Side-chain replacements in an antibody Fv against a Magnetospirillum nucleotidyltransferase

The target was a Magnetospirillum nucleotidyltransferase, possibly a single domain of it: MGNLDRLRAHRDEILSLASRFGARNLRVFGSVARDEDNPSSDIDLLVEWSDQASLTDWVGFQQEAERVLGTRVDVVSEASLHWYVRDKILAEARPLP

The starting design paired a heavy and a light variable domain: VH: QVQLVQSGGGVVQPGRSLKLSCLASGYNSETKWINWVKQRPGRGLEWIGRILPAAGVTHYNQDFKDRFTISRDKSKNTLYLQMNSLRPEDTAVYYCARSNQIPISDWGQGTLVTVSS VL: DIQMTQSPSTLSASVGDRVTITCKASENIDGYLSWYQQKPGKAPKLLIYGASFPYTGVPSRFSGSGSGTDFTLTISSLQPDDFATYYCGQLKALPLTFGQGTKVEVK

In silico complex, binder last:
């Protein structure tokens, strides 16, 4: 099962998890968004954090997403994107399928 | 699986230069940093600096900035540590290691550099 | 620079012992604290990140706690494979810095 298929199969659960941890505007980027994923690739998720969200919320969401999706997940804060890569990542980012 | 395969070490005389290599596979370079870390025999870990391979952006520990340069060959997925004006205290194992925003998660096997006359 | 101070520097223990290692940061690092295990001739391995989150595949006997400046790594029942040197490291601010290490050795 590819990473795109994993995201599609668990979309509603992942969105529910994101909401519970204070993450919103959840998108996918990287190899999955480019249709270049392979089983060894991380699933790259881009999020916007609420002002009350903590490091515990960030790591907690990442670990629960990994449990649900059965693979490595890298949760990246939009606010933390390095300026050099920001435009590329925002341009390739897609809503969960 | 992420793998960091290192090469380029050896024995060199003081004052010489050496370039270490770190081949990074299975990584997403857009948001992940490759760090260089020094470990002298019987000593702890000392951070040298890092590079964001997608952008070529580098950050340095000021203790190393005057003699050490981090770079990349984007076409080969390879990161480099250029070490100049080597001193006996530069004798150490050098690691490349991948980090995201929270941990350093994956370490290369290390490269031994010995600086002696 | 944020200085990281571990204690003790060396710890003698027997299989089955509860082992506690502490790490102190010179200023607040929130929870941006990781613990690493290193055996002679090998690269460090990540055990705990975010102060208290075990990395994939890490045995449940390893746990981390703390926030702010004071952090603890606990091994609930030491196993033969756990004799190693342990480091804490912070990723809150550049330069990234590590504790000096704690060697856990056979009593």
């Amino acid at each position: 099962m590819g990473n795109l298929d994993r995201l599609r199969a668990h979309r509603d659960e992942i969105l529910s998890l994101a909401s519970r941890f204070g993450a919103r505007n959840l998108r996918v980027f990287g190899s999955v968004a480019r249709d270049e994923d392979n089983p060894s690739s991380d699933i790259d998720l881009l999020v916007e954090w609420s002002d009350q969200a903590s490091l515990t919320d960030w790591v907690g969401f990442q670990q629960e997403a990994e449990r649900v999706l059965g693979t490595r997940v890298d949760v990246v804060s939009e606010a933390s994107l390095h300026w050099y890569v920001r435009d590329k990542i925002l341009a390739e980012a897609r809503p969960l399928p | 699986q992420v793998q960091l395969v290192q090469s380029g070490g050896g024995v060199v005389q003081p004052g010489r230069s050496l370039k270490l290599s770190c081949l990074a596979s299975g990584y997403n370079s857009e948001t992940k940093w490759i760090n260089w870390v020094k470990q002298r025999p019987g000593r702890g870990l000392e951070w040298i600096g890092r590079i964001l391979p997608a952008a070529g952006v580098t950050h340095y520990n000021q203790d190393f900035k005057d003699r050490f340069t981090i770079s990349r060959d984007k076409s080969k997925n390879t990161l480099y540590l250029q070490m100049n004006s080597l001193r006996p205290e530069d004798t150490a194992v050098y690691y490349c290691a991948r980090s995201n925003q929270i941990p350093i998660s994956d370490w290369g096997q290390g490269t031994l550099v010995t600086v002696s006359s | 620079d944020i200085q990281m101070t571990q204690s003790p520097s060396t710890l003698s223990a027997s299989v089955g012992d509860r082992v506690t290692i502490t790490c102190k940061a010179s200023e607040n690092i929130d929870g941006y604290l990781s613990w690493y295990q290193q055996k002679p001739g090998k690269a460090p391995k990540l055990l705990i990140y975010g102060a208290s989150f075990p990395y994939t595949g890490v045995p449940s006997r390893f746990s981390g706690s703390g926030s702010g400046t004071d952090f603890t790594l606990t091994i609930s029942s030491l196993q033969p494979d756990d004799f190693a040197t342990y480091y804490c490291g912070q990723l809150k601010a550049l330069p990234l810095t590590f504790g000096q290490g704690t060697k856990v050795e056979v009593k």

All structures and binding effects described here were predicted by computation, not measured. Residues are numbered sequentially along each chain, without an antibody numbering scheme.

At the start, heavy CDR-H3 and the light chain lay against the target helix bearing L55, W58, V59 and Q63. CDR-H1 reached target F29, V76 and the acidic D42 and D74, while CDR-H2 rested on target H82 and Y84. Each mutant was built on the best design so far and compared with it.

Mutant 1 was light Y32→W/Y55→F/L96→F. Y32 had rested on target L55, Y55 had hydrogen-bonded to target R72, and L96 had no stable contact. Together the replacements were predicted to help binding, and all were kept. W32 reached target W58 as well as L55, while neither phenylalanine held a steady contact. The larger ring may have covered the hydrophobic patch better, though its contribution was not isolated.

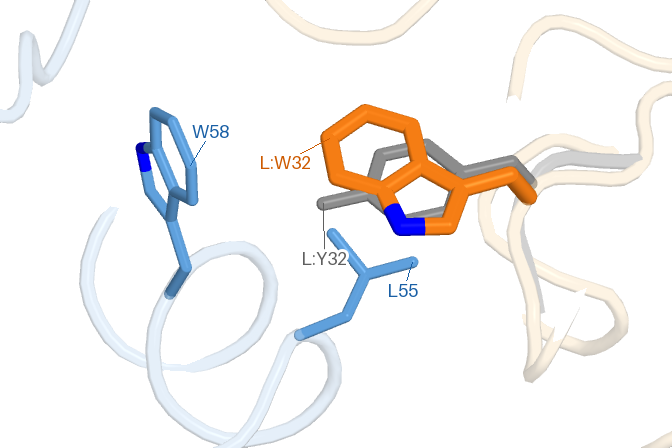
Light Y32→W beside target L55 and W58, with the old side chain gray, the new one orange and target residues blue. In every panel, a dashed line is a polar contact in that particular model; some don't hold up in repeat predictions, and the text doesn't count them.

Mutant 2 was heavy P103→R, at a CDR-H3 position with no lasting target contact. Its predicted affinity was similar to that of the best design so far, and it was not kept. The arginine formed a salt bridge with target E66 but sat near the like-charged R72. Repulsion and losses elsewhere, including heavy I102's contact with target L55, may have offset the gain.

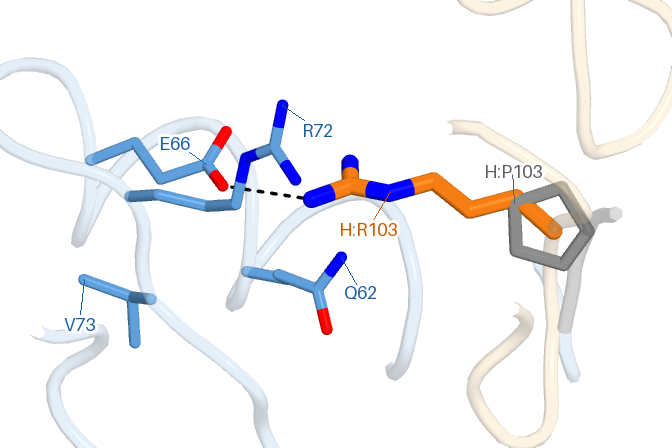
Heavy P103→R with target Q62, E66, R72 and V73.

Mutant 3 was light G31→D/F53→I/P54→H. G31 had grazed target L55, F53 had covered target T56, V59, G60 and Q63, and P54's backbone had hydrogen-bonded to Q63. Much of the predicted affinity was lost. The complex could not be modelled reliably, so removal of the ring from the helix was only one possible cause.

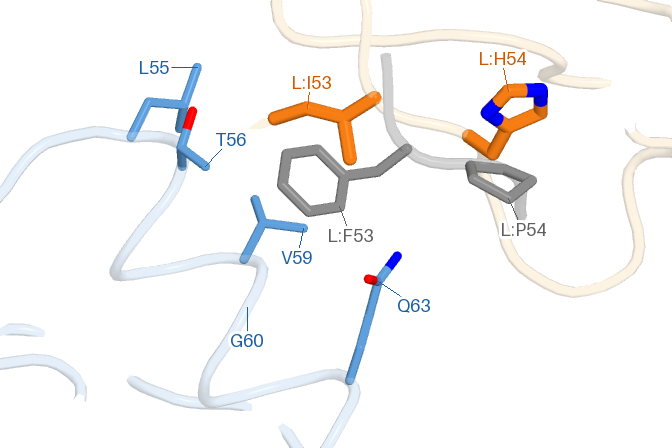
Light F53→I/P54→H with target L55, T56, V59, G60 and Q63.

Mutant 4 was heavy T31→Y/A54→V with light P54→G. T31 had touched target F29 and V76, A54 had brushed target V85, and P54 had its backbone bond to target Q63. Binding was expected to hold, and the mutant was set aside. Y31 reached target K88, I89 and E92, V54 met K88, and glycine preserved the backbone bond. These gains perhaps balanced the lost salt bridges from heavy E30 to target K88 and heavy K32 to target D42.

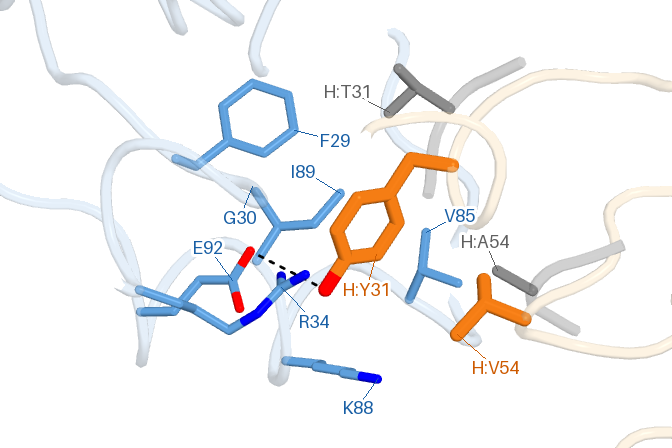
Heavy T31→Y/A54→V with target F29, V85, K88, I89 and E92.

Mutant 5 was heavy V57→E/Q101→M with light F53→L. V57 had leaned on target H82, Q101 on target W58 and V76, and F53 on the helix. The combination was predicted to hinder binding severely. E57 hydrogen-bonded to H82 and M101 met target W58, V59 and Q62, but light L53 retained only V59. Reduced helix coverage may have mattered, as may heavy K32's lost salt bridge to target D42.

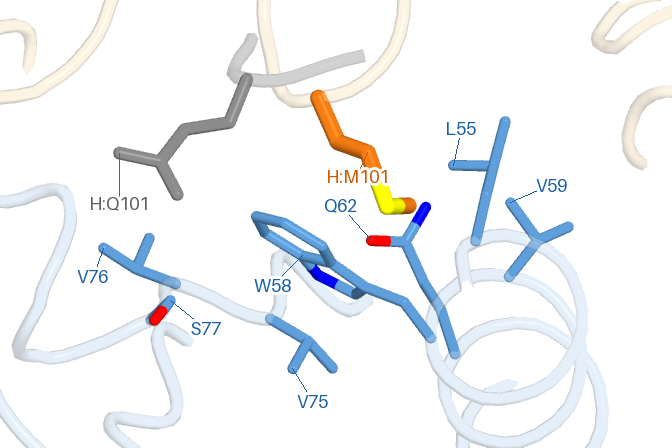
Heavy Q101→M with target W58, V59, Q62 and V76.

Mutant 6 was heavy Q101→P, changing only the residue that lay against target W58 and V76. Predicted affinity came out lower. Proline touched target D74 instead, probably lacking the reach to cover the hydrophobic pair, and it may also have constrained the loop.

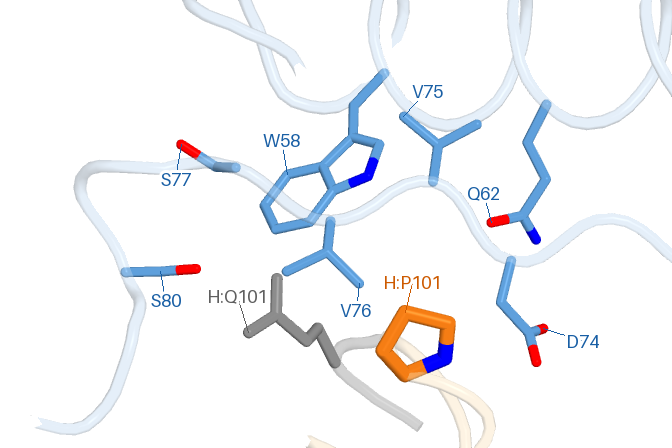
Heavy Q101→P with target W58, D74 and V76.

Mutant 7 was heavy E30→D/V57→D/I102→L. E30 had paired with target R34 and K88 and touched I89, close to the acidic E92. V57 had contacted target H82, and I102 target L55, W58 and V59. Affinity was gained in the prediction, and all three were carried forward. D30 kept the K88 salt bridge and settled against V85, clear of E92. D57 added a hydrogen bond to H82, and L102 stayed on W58 and V59. Less repulsion and better polar pairing were plausible reasons, but no replacement could be credited alone.

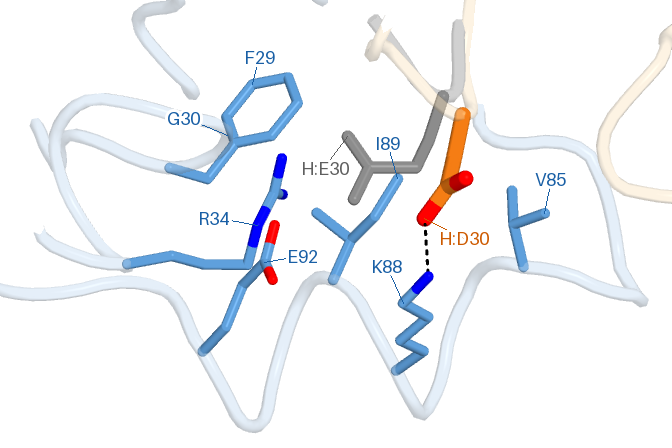
Heavy E30→D with target R34, V85, K88, I89 and E92.

Mutant 8 was heavy N28→I/K32→N/L52→Q. N28's backbone had bonded to target R34, K32 had formed salt bridges with target D44 and D74, and L52 had rested on target H82. The model expected binding to fall. I28 lost steady contact, while N32 and Q52 only skimmed the surface. Removing a positive charge from the acidic patch likely contributed.

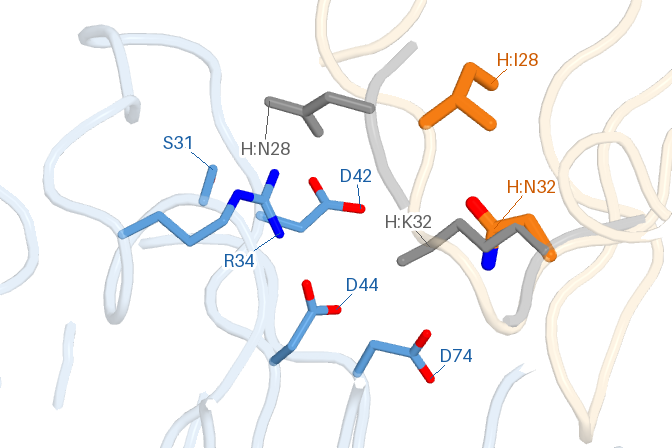
Heavy N28→I/K32→N with target R34, D42, D44 and D74.

Mutant 9 was heavy L52→W, at the leucine lying on target H82. This replacement was predicted to hinder binding greatly. Tryptophan still touched H82 and added target V85, so the contacts did not explain the result. Its bulk may have strained the fit.

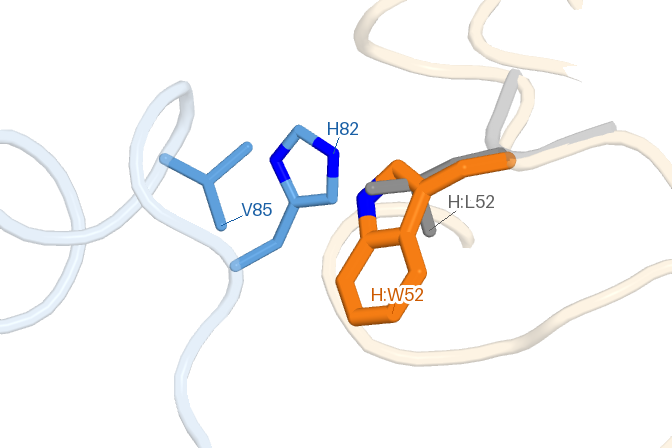
Heavy L52→W with target H82 and V85.

Mutant 10 was heavy D30→S/L102→E with light F55→L. D30 had paired with target K88, L102 had covered target W58 and V59, and F55 had lain at the fringe of target Q63 and R72. Modelled affinity was far lower, and no dependable binding arrangement emerged. Removing a salt-bridge partner and placing a carboxylate against hydrophobic residues could both have been costly.

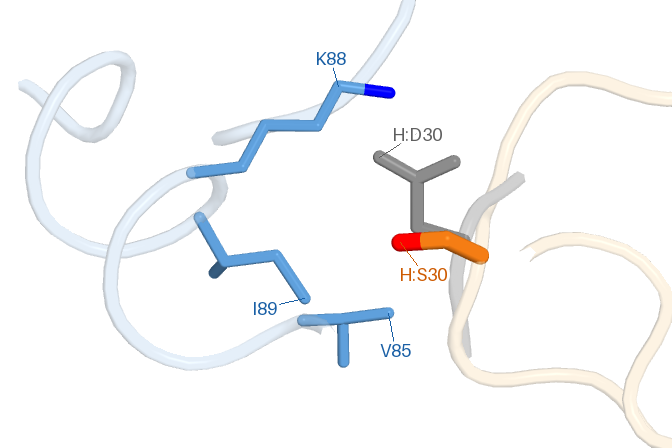
Heavy D30→S with target V85, K88 and I89.

Mutant 11 was heavy N28→R/D106→I with light Y49→H. N28 had its backbone bond to target R34, D106 a salt bridge to target R72, and Y49 had touched target V59 and hydrogen-bonded to Q62. Predicted affinity was lost as a result. R28 found no steady partner, and I106 and H49 made only glancing contact. Any of these losses could have been responsible.

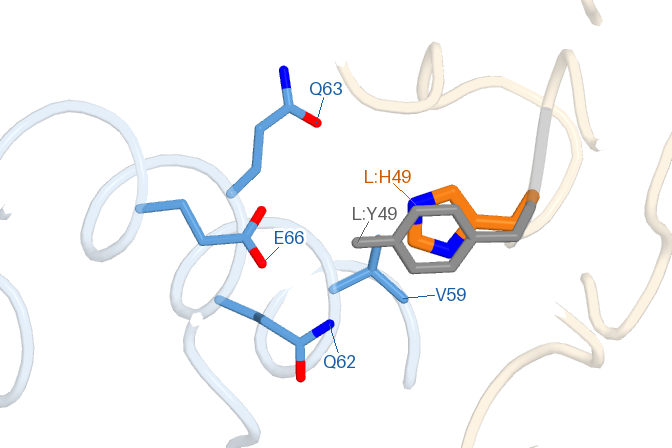
Light Y49→H with target V59, Q62, Q63 and E66.

Mutant 12 was light F53→I alone, changing the ring spread over target T56, V59, G60 and Q63. Binding was expected to fall sharply. Isoleucine kept V59 and Q63 but lost T56 and G60. Glycine leaves a shallow spot on a helix, which a flat ring probably covered better than either branched side chain tried here.

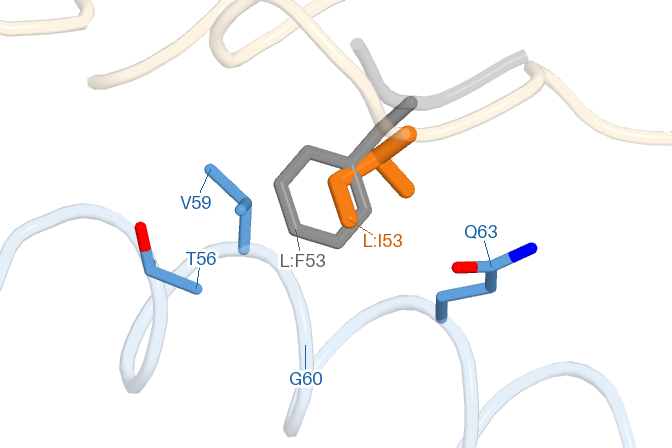
Light F53→I with target T56, V59, G60 and Q63.

Mutant 13 was heavy P103→R again, now with the replacements of mutant 7 present. The proline still had no stable target contact. For this binder, arginine was predicted to help binding, and it was kept. As before, it paired with target E66 near R72, so its own contacts did not explain the difference from mutant 2. The neighbouring heavy L102 may have altered how the loop accommodated it.

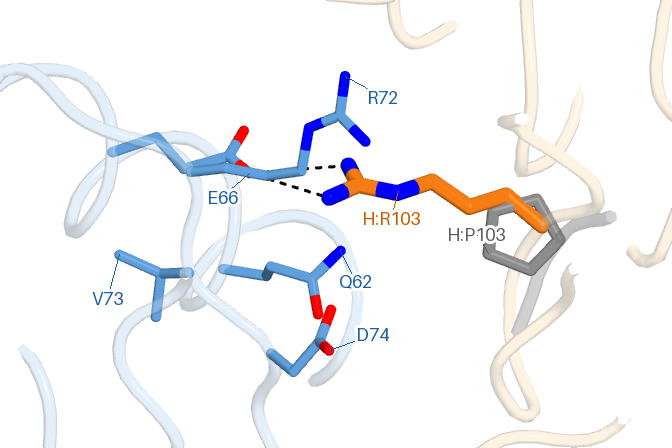
Heavy P103→R with target Q62, E66, R72, V73 and D74.

Mutant 14 was heavy T31→D, where threonine had nestled against target F29 and V76. Computed affinity was lower. Aspartate kept F29, lost V76 and sat near target D44, while heavy K32 lost its salt bridge to target D42. An acid probably suited this hydrophobic spot with its acidic border less well than the neutral threonine or tyrosine.

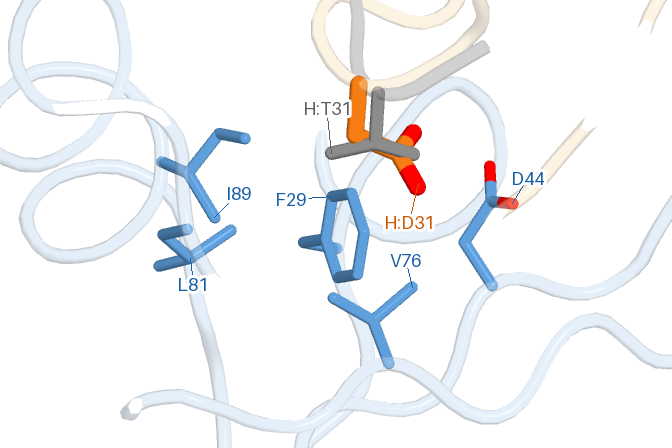
Heavy T31→D with target F29, D44 and V76.

Mutant 15 was heavy L52→K/A55→P with light Y49→P. L52 had contacted target H82, A55 target Y84, and Y49 target V59 and Q63. A large share of predicted affinity was lost. P55 touched both H82 and Y84, but K52 and P49 hardly reached their partners. New contacts from heavy N100 and R103 to the helix apparently could not compensate.

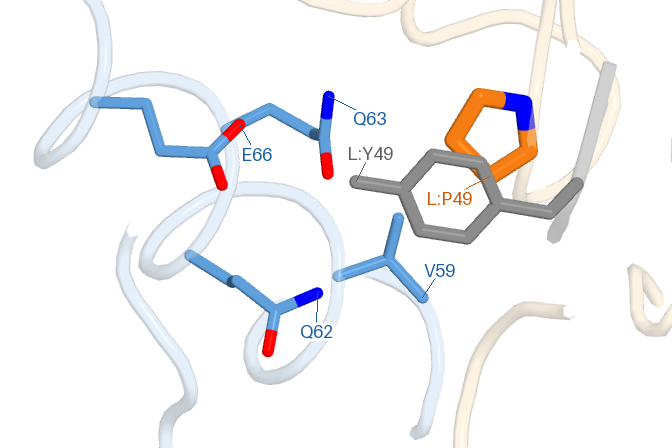
Light Y49→P with target V59, Q62, Q63 and E66.

Mutant 16 was heavy A55→L, at the alanine resting on target Y84. The model expected binding to fall steeply. Leucine kept Y84 and added target H82, so lost contacts were not the explanation. The site may have had room for little more than a methyl group.

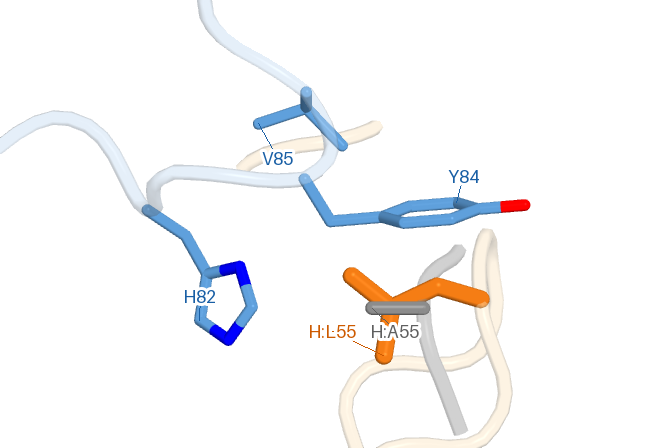
Heavy A55→L with target H82, Y84 and V85.

Mutant 17 was heavy L52→S, again at the leucine on target H82. It was predicted to hinder binding greatly. Serine had no steady target contact. Taken with tryptophan, and less directly with glutamine and lysine, this suggested a need for a nonpolar side chain of moderate size.

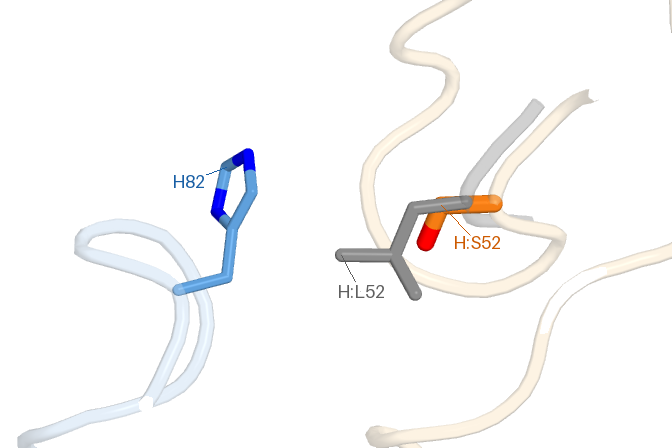
Heavy L52→S with target H82.

The best design overall was mutant 13, carrying heavy E30→D/V57→D/I102→L/P103→R and light Y32→W/Y55→F/L96→F. Its interface was modelled with confidence, and it was predicted to bind far better than the start: VH: QVQLVQSGGGVVQPGRSLKLSCLASGYNSDTKWINWVKQRPGRGLEWIGRILPAAGDTHYNQDFKDRFTISRDKSKNTLYLQMNSLRPEDTAVYYCARSNQLRISDWGQGTLVTVSS VL: DIQMTQSPSTLSASVGDRVTITCKASENIDGWLSWYQQKPGKAPKLLIYGASFPFTGVPSRFSGSGSGTDFTLTISSLQPDDFATYYCGQLKALPFTFGQGTKVEVK

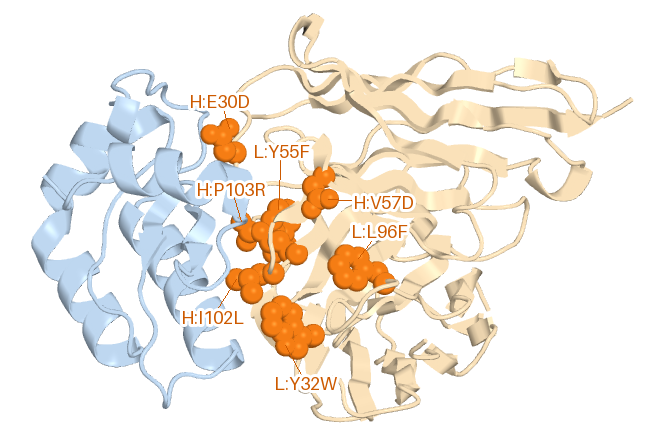
The final complex, with the target pale blue, the binder pale orange and side chains that differ from the start as orange spheres.

Along the target helix from L55 to Q63, the predictions favored aromatic and nonpolar cover. The clearest case was light F53, accompanied by light W32 and Y49 and heavy L102, with heavy Q101 reaching target W58. Around target H82 and Y84, size seemed to matter more than added contact: leucine at heavy 52 and alanine at heavy 55, with heavy D57 offering a hydrogen bond.

Elsewhere the favored design matched charges. Heavy K32 and R98 faced the acidic patch around target D42, heavy D30 paired with target K88, and heavy D106 with target R72, although none was tested alone. Heavy R103 met target E66, with a predicted benefit that depended on the rest of the binder.

The predictions argued against swapping the ring at light 53 for a branched side chain, greatly enlarging or shrinking heavy 52, adding bulk at heavy 55, and placing proline at heavy 101 or an acid at heavy 31.